Fitting a minibinder to an RNase H domain

The site on this RNase H type-1 domain-containing protein, from a Bacteroidales bacterium, posed a mixed chemical problem. It offered the edge of a strand, which called for backbone hydrogen bonds, beside a hydrophobic patch, which called for burial. Around both stood arginines and lysines, whose positive charges needed either water or a polar partner. A binder of 65 residues had to accommodate all of this at once.

The target sequence: MFDYIIYTDGGYSASDNVGAAAYIILSASGGNLVKKDTFVLRNETSQRAEIKAILAAMDALPDGSKAQVITDYLYAAIGLGRLPRRKNQPDSDLLVLYRQLRKQKHLRIEFKWVRSHFGDCWNELCDSLCTEALTQIEDQII

The starting binder: QIVFLDGEANKELYAKILENLPEIKPLIFTPNEDEDTVTIEYKGESMIPTYEEAEELAKLIEASQ

Structure prediction before any mutation:
Amino acid sequence: MFDYIIYTDGGYSASDNVGAAAYIILSASGGNLVKKDTFVLRNETSQRAEIKAILAAMDALPDGSKAQVITDYLYAAIGLGRLPRRKNQPDSDLLVLYRQLRKQKHLRIEFKWVRSHFGDCWNELCDSLCTEALTQIEDQII
Amino acid sequence: QIVFLDGEANKELYAKILENLPEIKPLIFTPNEDEDTVTIEYKGESMIPTYEEAEELAKLIEASQ
């Protein structure tokens, strides 16, 4: 049984050098919102934005939590718990951080991969959180 | 009796996943951090592929989207 269900989303525009990541943490027993957050990213990639959304959610979990992360990013679902295989692998720093967070906070993480645009209302909310964050940044730039 | 634990099961589960890609049900991935492997579950059946096999499956899935 899980303590929490987590939705994440992340994206990045290389041409604008800006992106966002978001997470939503639900209680597994009642489906109630426990926490959500959004943050703006610069000097990143779409892949790293997706991973950073997951890491931020893990950092927000209580120690000892068992959580299911719902993601459409298959690479993270398959390999985020993996040891870095190549010295210059572009996401090796995030793999190290995932492992550190898991061990330090005694987390148990399962990934549930779903197709993009699956139509889930929580996934749509994560997408909206990212869009809102980017819109606010565009207003500030101008 | 010699049992080939992941080879036959992995191939059969891969085939089921690829066959159902347009309507794929959720895939479950559980990192086995101490063993540097990942457990993949689909429709209640599971396997522990090599990372090379898992990466190949990921490429096939992404190509189908």
């Amino acid at each position: 049984m899980f303590d929490y269900i987590i939705y994440t989303d992340g994206g990045y525009s290389a041409s604008d050098n800006v992106g966002a990541a978001a997470y939503i943490i639900l209680s597994a027993s009642g489906g109630n919102l426990v926490k959500k957050d959004t943050f703006v990213l610069r000097n990143e990639t779409s892949q790293r934005a997706e991973i950073k959304a997951i890491l931020a959610a893990m950092d927000a979990l209580p120690d000892g939590s068992k959580a299911q992360v719902i993601t459409d990013y298959l690479y993270a679902a398959i390999g985020l718990g993996r040891l870095p295989r190549r010295k210059n692998q572009p996401d090796s720093d995030l793999l190290v951080l995932y492992r550190q967070l898991r061990k330090q906070k005694h987390l148990r993480i399962e990934f549930k991969w779903v197709r993009s645009h699956f139509g889930d209302c929580w996934n749509e909310l994560c997408d909206s959180l990212c869009t809102e964050a980017l819109t606010q940044i565009e207003d500030q730039i101008i | 009796q010699i049992v080939f634990l992941d080879g036959e099961a992995n191939k059969e589960l891969y085939a089921k996943i690829l066959e159902n890609l347009p309507e794929i049900k959720p895939l479950i991935f559980t990192p086995n951090e101490d063993e540097d492997t990942v457990t993949i579950e689909y429709k209640g059946e599971s396997m522990i592929p090599t990372y090379e096999e898992a990466e190949e499956l990921a490429k096939l899935i992404e190509a189908s989207q």

Nothing here was measured: the structures were predicted, and the effect of each sequence change was inferred from a computed assessment of the interface.

In the starting model, the binder's first strand paired with the target's strand through L27 and F29. Binder F29, A58 and I61 covered a patch formed by target L74, A77, I78 and W113. Binder E33 made salt bridges to target R99 and R102, and binder E55 made one to target R82. Each trial began from the running best and was compared with it. All substitutions were in the binder.

1. L21W + E52D + E55D + A58V was disfavored by the calculation. The variant could not be placed reliably on the target, so its contacts were unknown. Previously, L21 in the first helix had hydrogen-bonded through its backbone to target R115, while in the second helix E55 had paired with target R82 and A58 had rested against target L74. A shorter acid might have fallen short, or the larger side chains might have crowded the fit, but no single cause could be identified.

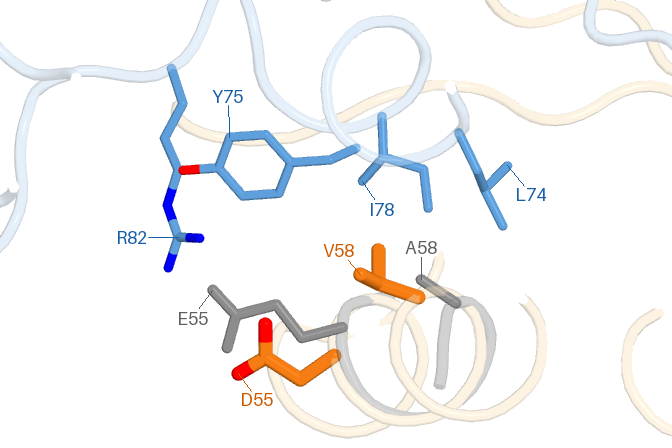
A58V and E55D, with the variant laid onto the earlier design's pose, near target L74, Y75, I78 and R82; old side chains are gray, new ones orange and target residues blue. These views use one predicted model apiece and draw its polar contacts as dashes; the text goes by what most predictions agree on, which may be fewer bonds.

2. E12A + P26E was strongly favored and became the running best. Position 12, in the first helix, had no lasting contact with the target before or after. On the first strand, P26 had only leaned against target K112, whereas glutamate kept that contact and added a salt bridge. The backbones of nearby binder I24 and K25 also gained hydrogen bonds to target R115. Charge pairing and a strand freed of proline's ring were plausible reasons, though E12A may have contributed.

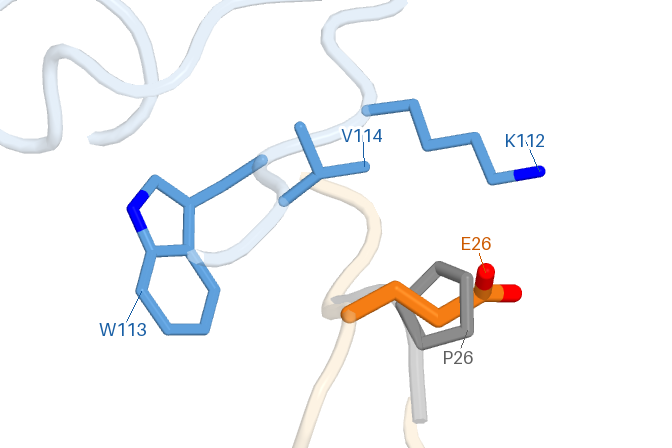
P26E beside target K112, W113 and V114.

3. With P31Q + E52D, the calculation disfavored the design. P31, on the first strand, had touched target G81 and F111. Glutamine hydrogen-bonded to target Y98, R102 and the backbone of L80, but left F111. Position 52 made no persistent contact as either acid. Elsewhere, binder E35 gained salt bridges and binder D36 lost its hydrogen bond to target L83. The contacts did not readily explain the setback.

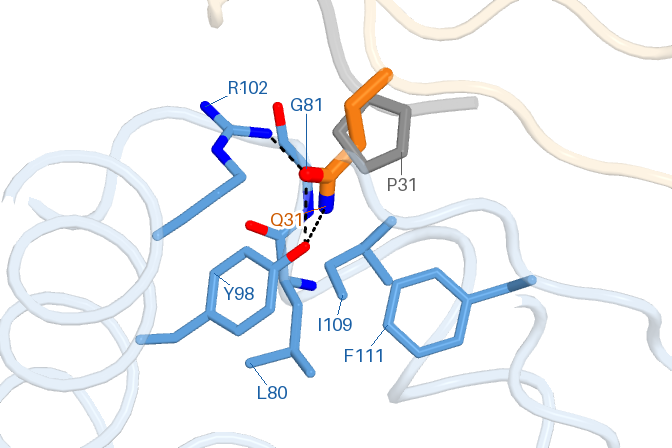
P31Q among target L80, G81, Y98, R102 and F111.

4. The calculation disfavored L21Q + F29Y + A58L. Q21 lost the backbone bond to target R115. Y29 kept the strand pairing with target F111 and hydrogen-bonded to the backbone of target Y73 and L74, but gave up phenylalanine's hydrophobic contact with L74 and I78. L58 pressed against target L74, Y75 and I78, where alanine had made only glancing contact. Adding bulk and a hydroxyl over the same patch may have spoiled the fit.

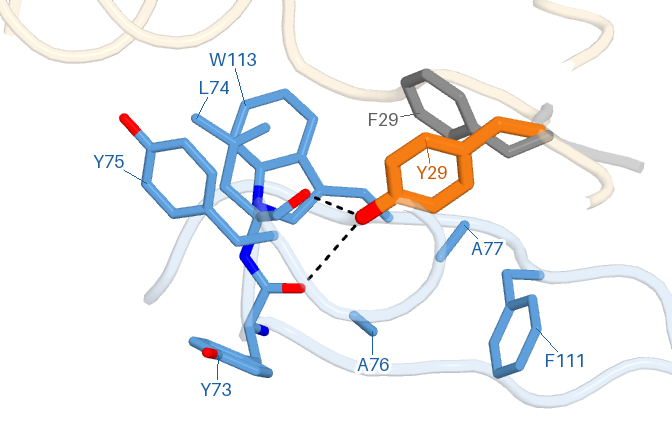
F29Y near target Y73, L74, A77, F111 and W113.

5. K25R + F29V + P49V + E52D was favored, and all four substitutions were carried forward. Loop residue R25 kept the backbone bond to target R115 and lay against it despite their like charges. V29, a good strand former, covered less than phenylalanine but retained target A77, I78 and the pairing with F111. V49, in the third strand, stayed clear of the target. D52 gained a salt bridge to target R82, and binder Y51 settled onto target I78 and G79. The smaller residue at 29 may have let the second helix seat differently, though no substitution was isolated.

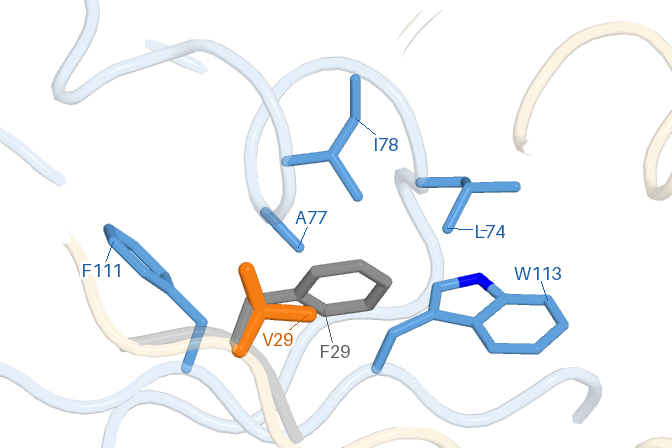
F29V with target L74, A77, I78, F111 and W113.

6. V38A + Y51H was heavily disfavored. V38, in the second strand, had only grazed target I78, and alanine lost even that. In the second helix, Y51 had stretched across target I78, G79, G81 and R82, with hydrogen bonds to the last two. Histidine retained only a contact with R82. Losing the broad tyrosine surface was the likelier cause, although trimming V38 could also have loosened the binder's fold.

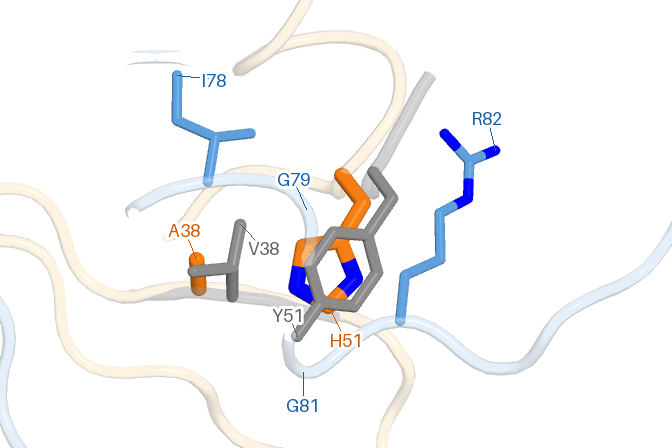
Y51H and V38A near target I78, G79, G81 and R82.

7. V3S + P31Q + S46P left the calculated outcome essentially unchanged, and the running best stayed. Position 3, in a loop, and position 46, in the third strand, did not engage the target. Q31 traded proline's contact with target F111 for hydrogen bonds to the backbone of target A76, A77, L80 and G81, where a helix gave way to a loop. Binder D36, however, lost its hold on target L83 and R85. Gains and losses may have canceled.

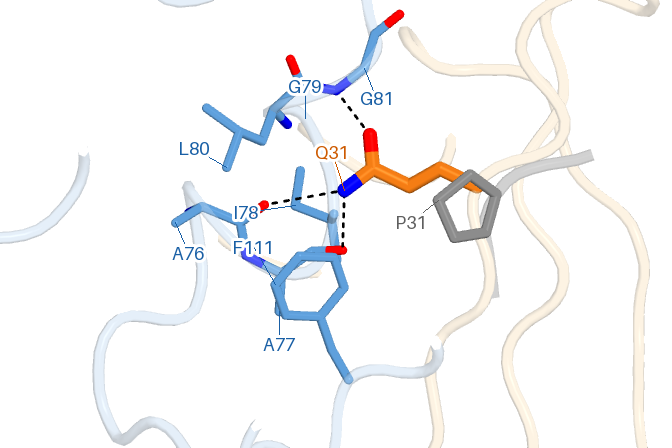
P31Q with target A76, A77, I78, G79, L80, G81 and F111.

8. The calculation favored V3S + P22G + P31Q, which became the running best. Q31 made the same backbone hydrogen bonds as in trial 7, and binder D36 again left target L83. Position 22, in the first helix, only brushed target R115 as either proline or glycine. The two trials differed only in having P22G or S46P, so glutamine's new bonds could not by themselves explain the gain. Glycine may have relaxed the backbone near R115, or proline at 46 may have masked a benefit by straining its strand.

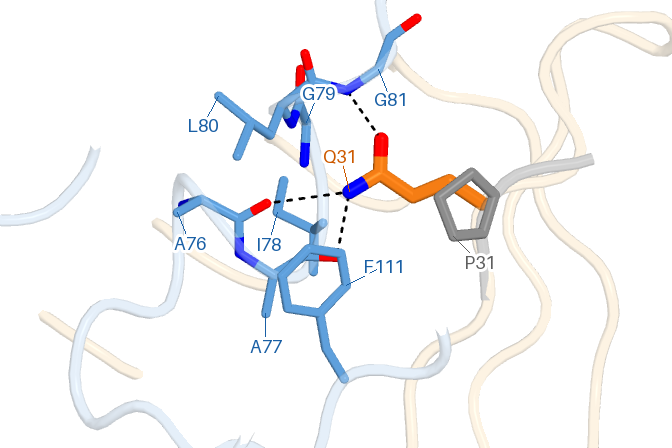
P31Q against target A76, A77, L80 and G81, with I78, G79 and F111 also drawn.

9. R25E + I61L was disfavored. E25 kept the backbone bond to target R115, but the charge reversal produced no salt bridge. In the second helix, I61 had touched both target L74 and W113, while leucine reached only L74. Binder Q31 also shifted from target I78 and G79 toward Y98 and F111. Uncovering part of the tryptophan was one possible cost.

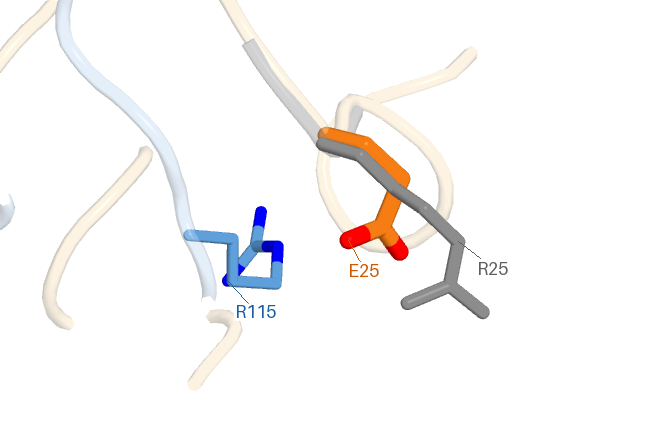
R25E next to target R115.

10. L27K + D52E + I61V was sharply disfavored by the calculation. K27 kept the strand pairing and side-chain contact with target W113, but brought a charged residue against hydrophobic L74. V61 still touched both. E52 lost aspartate's salt bridges to target R82 and R85, and binder E55 lost its bridge to R82 as well. Either the charge on the hydrophobic patch or the disrupted ion pairs could have mattered.

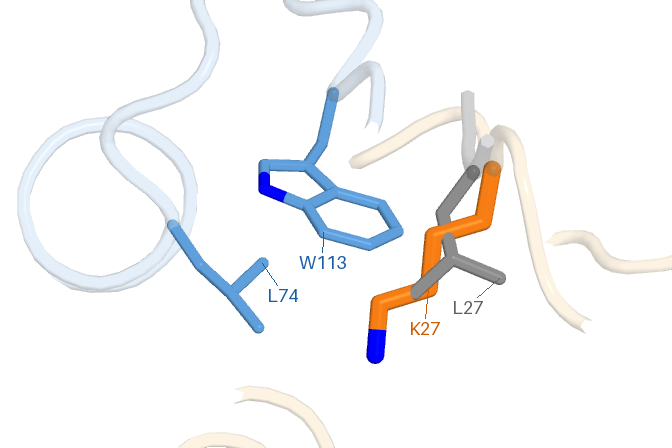
L27K beside target L74 and W113.

11. The calculation disfavored I28V + T30K + E55D + K59Y. On the first strand, I28 had spanned target E110 and K112, but valine reached only E110. K30 lost threonine's faint contact with target I109 and E110. In the second helix, Y59 gained a hydrogen bond from its backbone to target Y75. D55 still paired with target R82, but binder D52 no longer did. Thinner strand contact and the lost ion pair may have outweighed the gain.

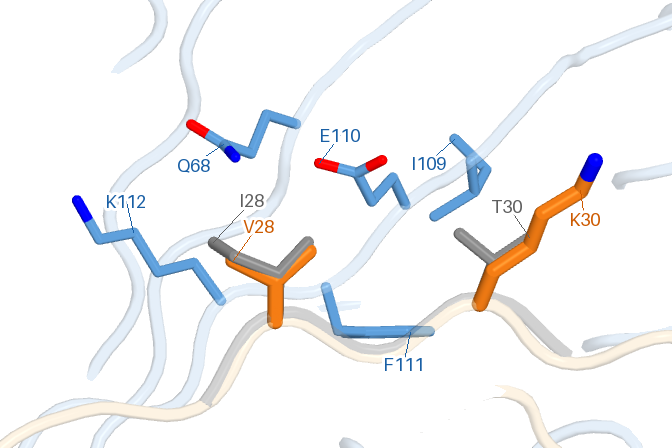
I28V and T30K along target I109, E110, F111 and K112.

12. G22W + Q31L + A58R was disfavored. W22 added bulk yet still only skimmed target R115. L31 found hydrophobic contacts with target I78, L80, Y98 and F111, but had no amide to replace glutamine's hydrogen bonds. R58 touched the same target residues as alanine, L74, Y75 and I78, now with a charge attached, and binder E33 lost its salt bridge to target R99. The lost polar contacts offered a likely explanation.

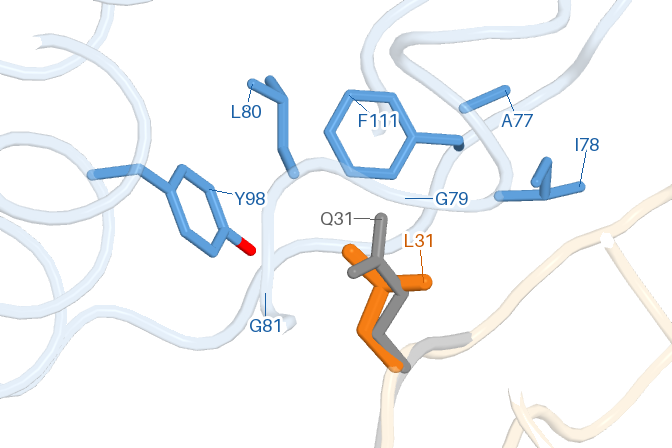
Q31L among target A77, I78, L80, G81, Y98 and F111.

13. For L21M + E33Q, the calculation disfavored the change. M21 preserved the backbone bond to target R115. In the loop after the first strand, Q33 stayed beside target R99 and R102 but, being neutral, lost the salt bridges to both. Binder Q31 also drifted toward target Y98. Since glutamine and glutamate are nearly the same size, the result suggested that charge mattered here, though L21M was not ruled out.

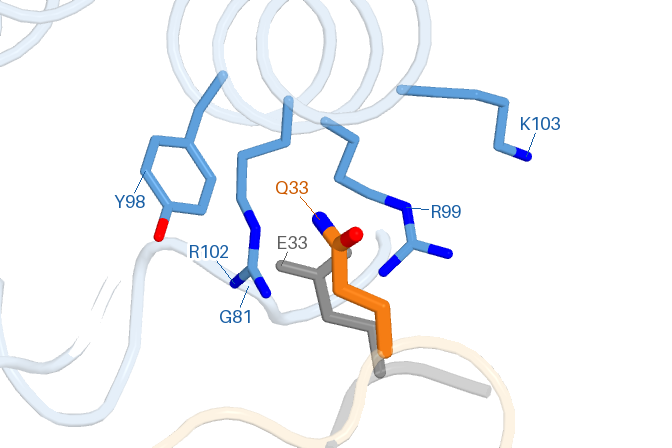
E33Q near target G81, R99 and R102.

14. E26M + I28R + Y51R was disfavored by a wide margin. M26 touched target K112 without a salt bridge, and R28 kept target E110 but lost K112. R51 hydrogen-bonded to the backbone of target L83, but abandoned I78 and G79 and put a positive charge beside R82, which lost its bridge to binder D52. Each substitution made the binder more positive against a basic surface, so repulsion probably compounded the loss of tyrosine's contacts.

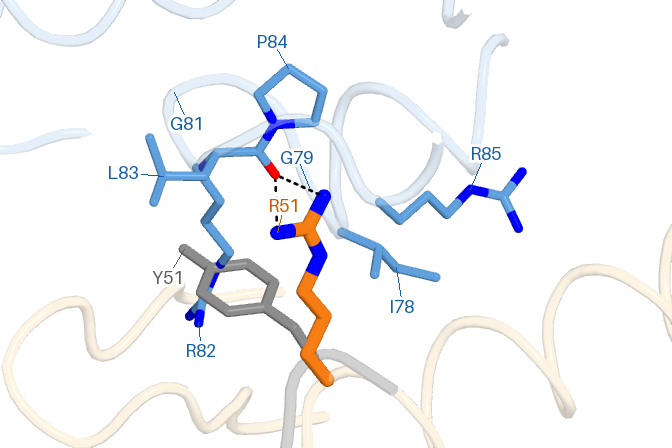
Y51R with target I78, G79, R82, L83 and R85.

15. The calculation disfavored I28V + Q31L + D52E. V28 again lost target K112, and L31 again exchanged hydrogen bonds for hydrophobic contact. E52 paired with target R82 but, unlike aspartate, not with R85. Each substitution had appeared in an earlier unsuccessful variant, always with others, so their separate costs remained uncertain.

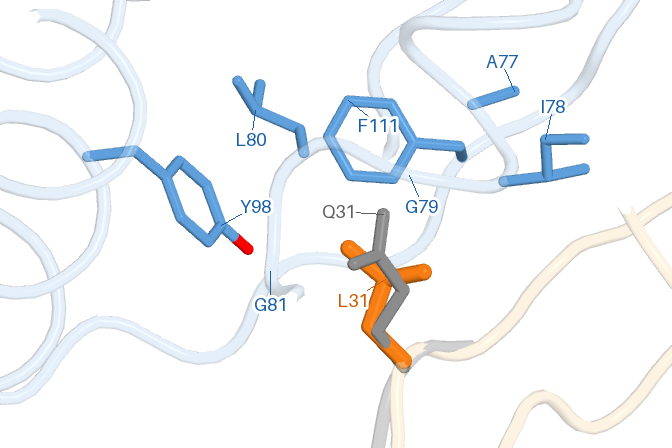
Q31L near target I78, L80, G81, Y98 and F111.

16. L27Q + I28V + V29M + E62D was strongly disfavored. The strand's backbone pairing survived, and this time V28 kept both of its partners. Q27, however, lost leucine's side-chain contact with target W113, and M29 moved from target A77 to L74 while keeping I78. In the second helix, D62 lost glutamate's contact with target Y75. Backbone pairing apparently was not enough without well-fitted side chains.

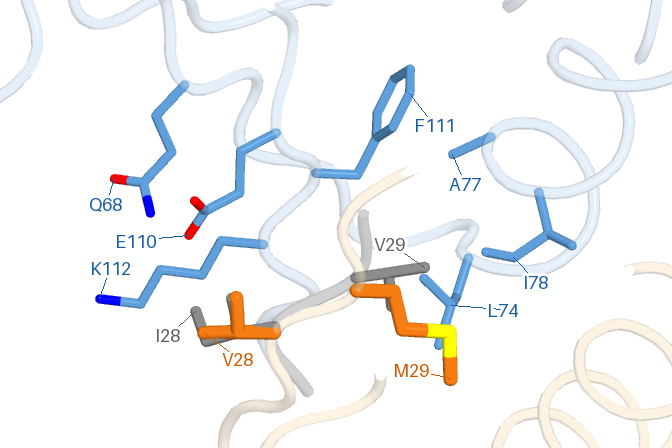
V29M and I28V with target L74, A77, I78, E110, F111 and K112.

The best design overall came from trial 8, and the calculation strongly favored it over the start, with a confidently predicted interface. It carried V3S + E12A + P22G + K25R + P26E + F29V + P31Q + P49V + E52D.

Its sequence: QISFLDGEANKALYAKILENLGEIRELIVTQNEDEDTVTIEYKGESMIVTYDEAEELAKLIEASQ

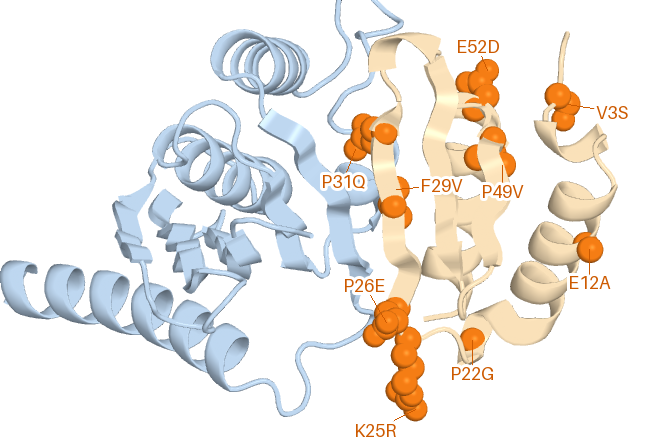
The final complex, with the target pale blue, the binder pale orange and side chains that differ from the start as orange spheres.

Since substitutions always came in groups, the lessons for single positions were inferences. The predictions favored a binder strand paired with target F111, W113 and R115, carrying leucine at 27, isoleucine at 28 and a compact valine at 29. Over the hydrophobic patch they favored a small alanine at 58, isoleucine at 61 against target W113, and tyrosine at 51 across target I78 and G79. Glutamine at 31 could hydrogen-bond to the target's exposed backbone, though its benefit depended on the accompanying changes.

Around that center, the predictions favored acids facing the target's bases: binder E26 at K112, E33 at R99 and R102, D52 at R82 and R85, and E55 at R82. They argued against removing those charges, placing polar residues at 27, enlarging 58 or replacing the tyrosine at 51. Replacements at positions 27 and 51 appeared only in the most strongly disfavored variants.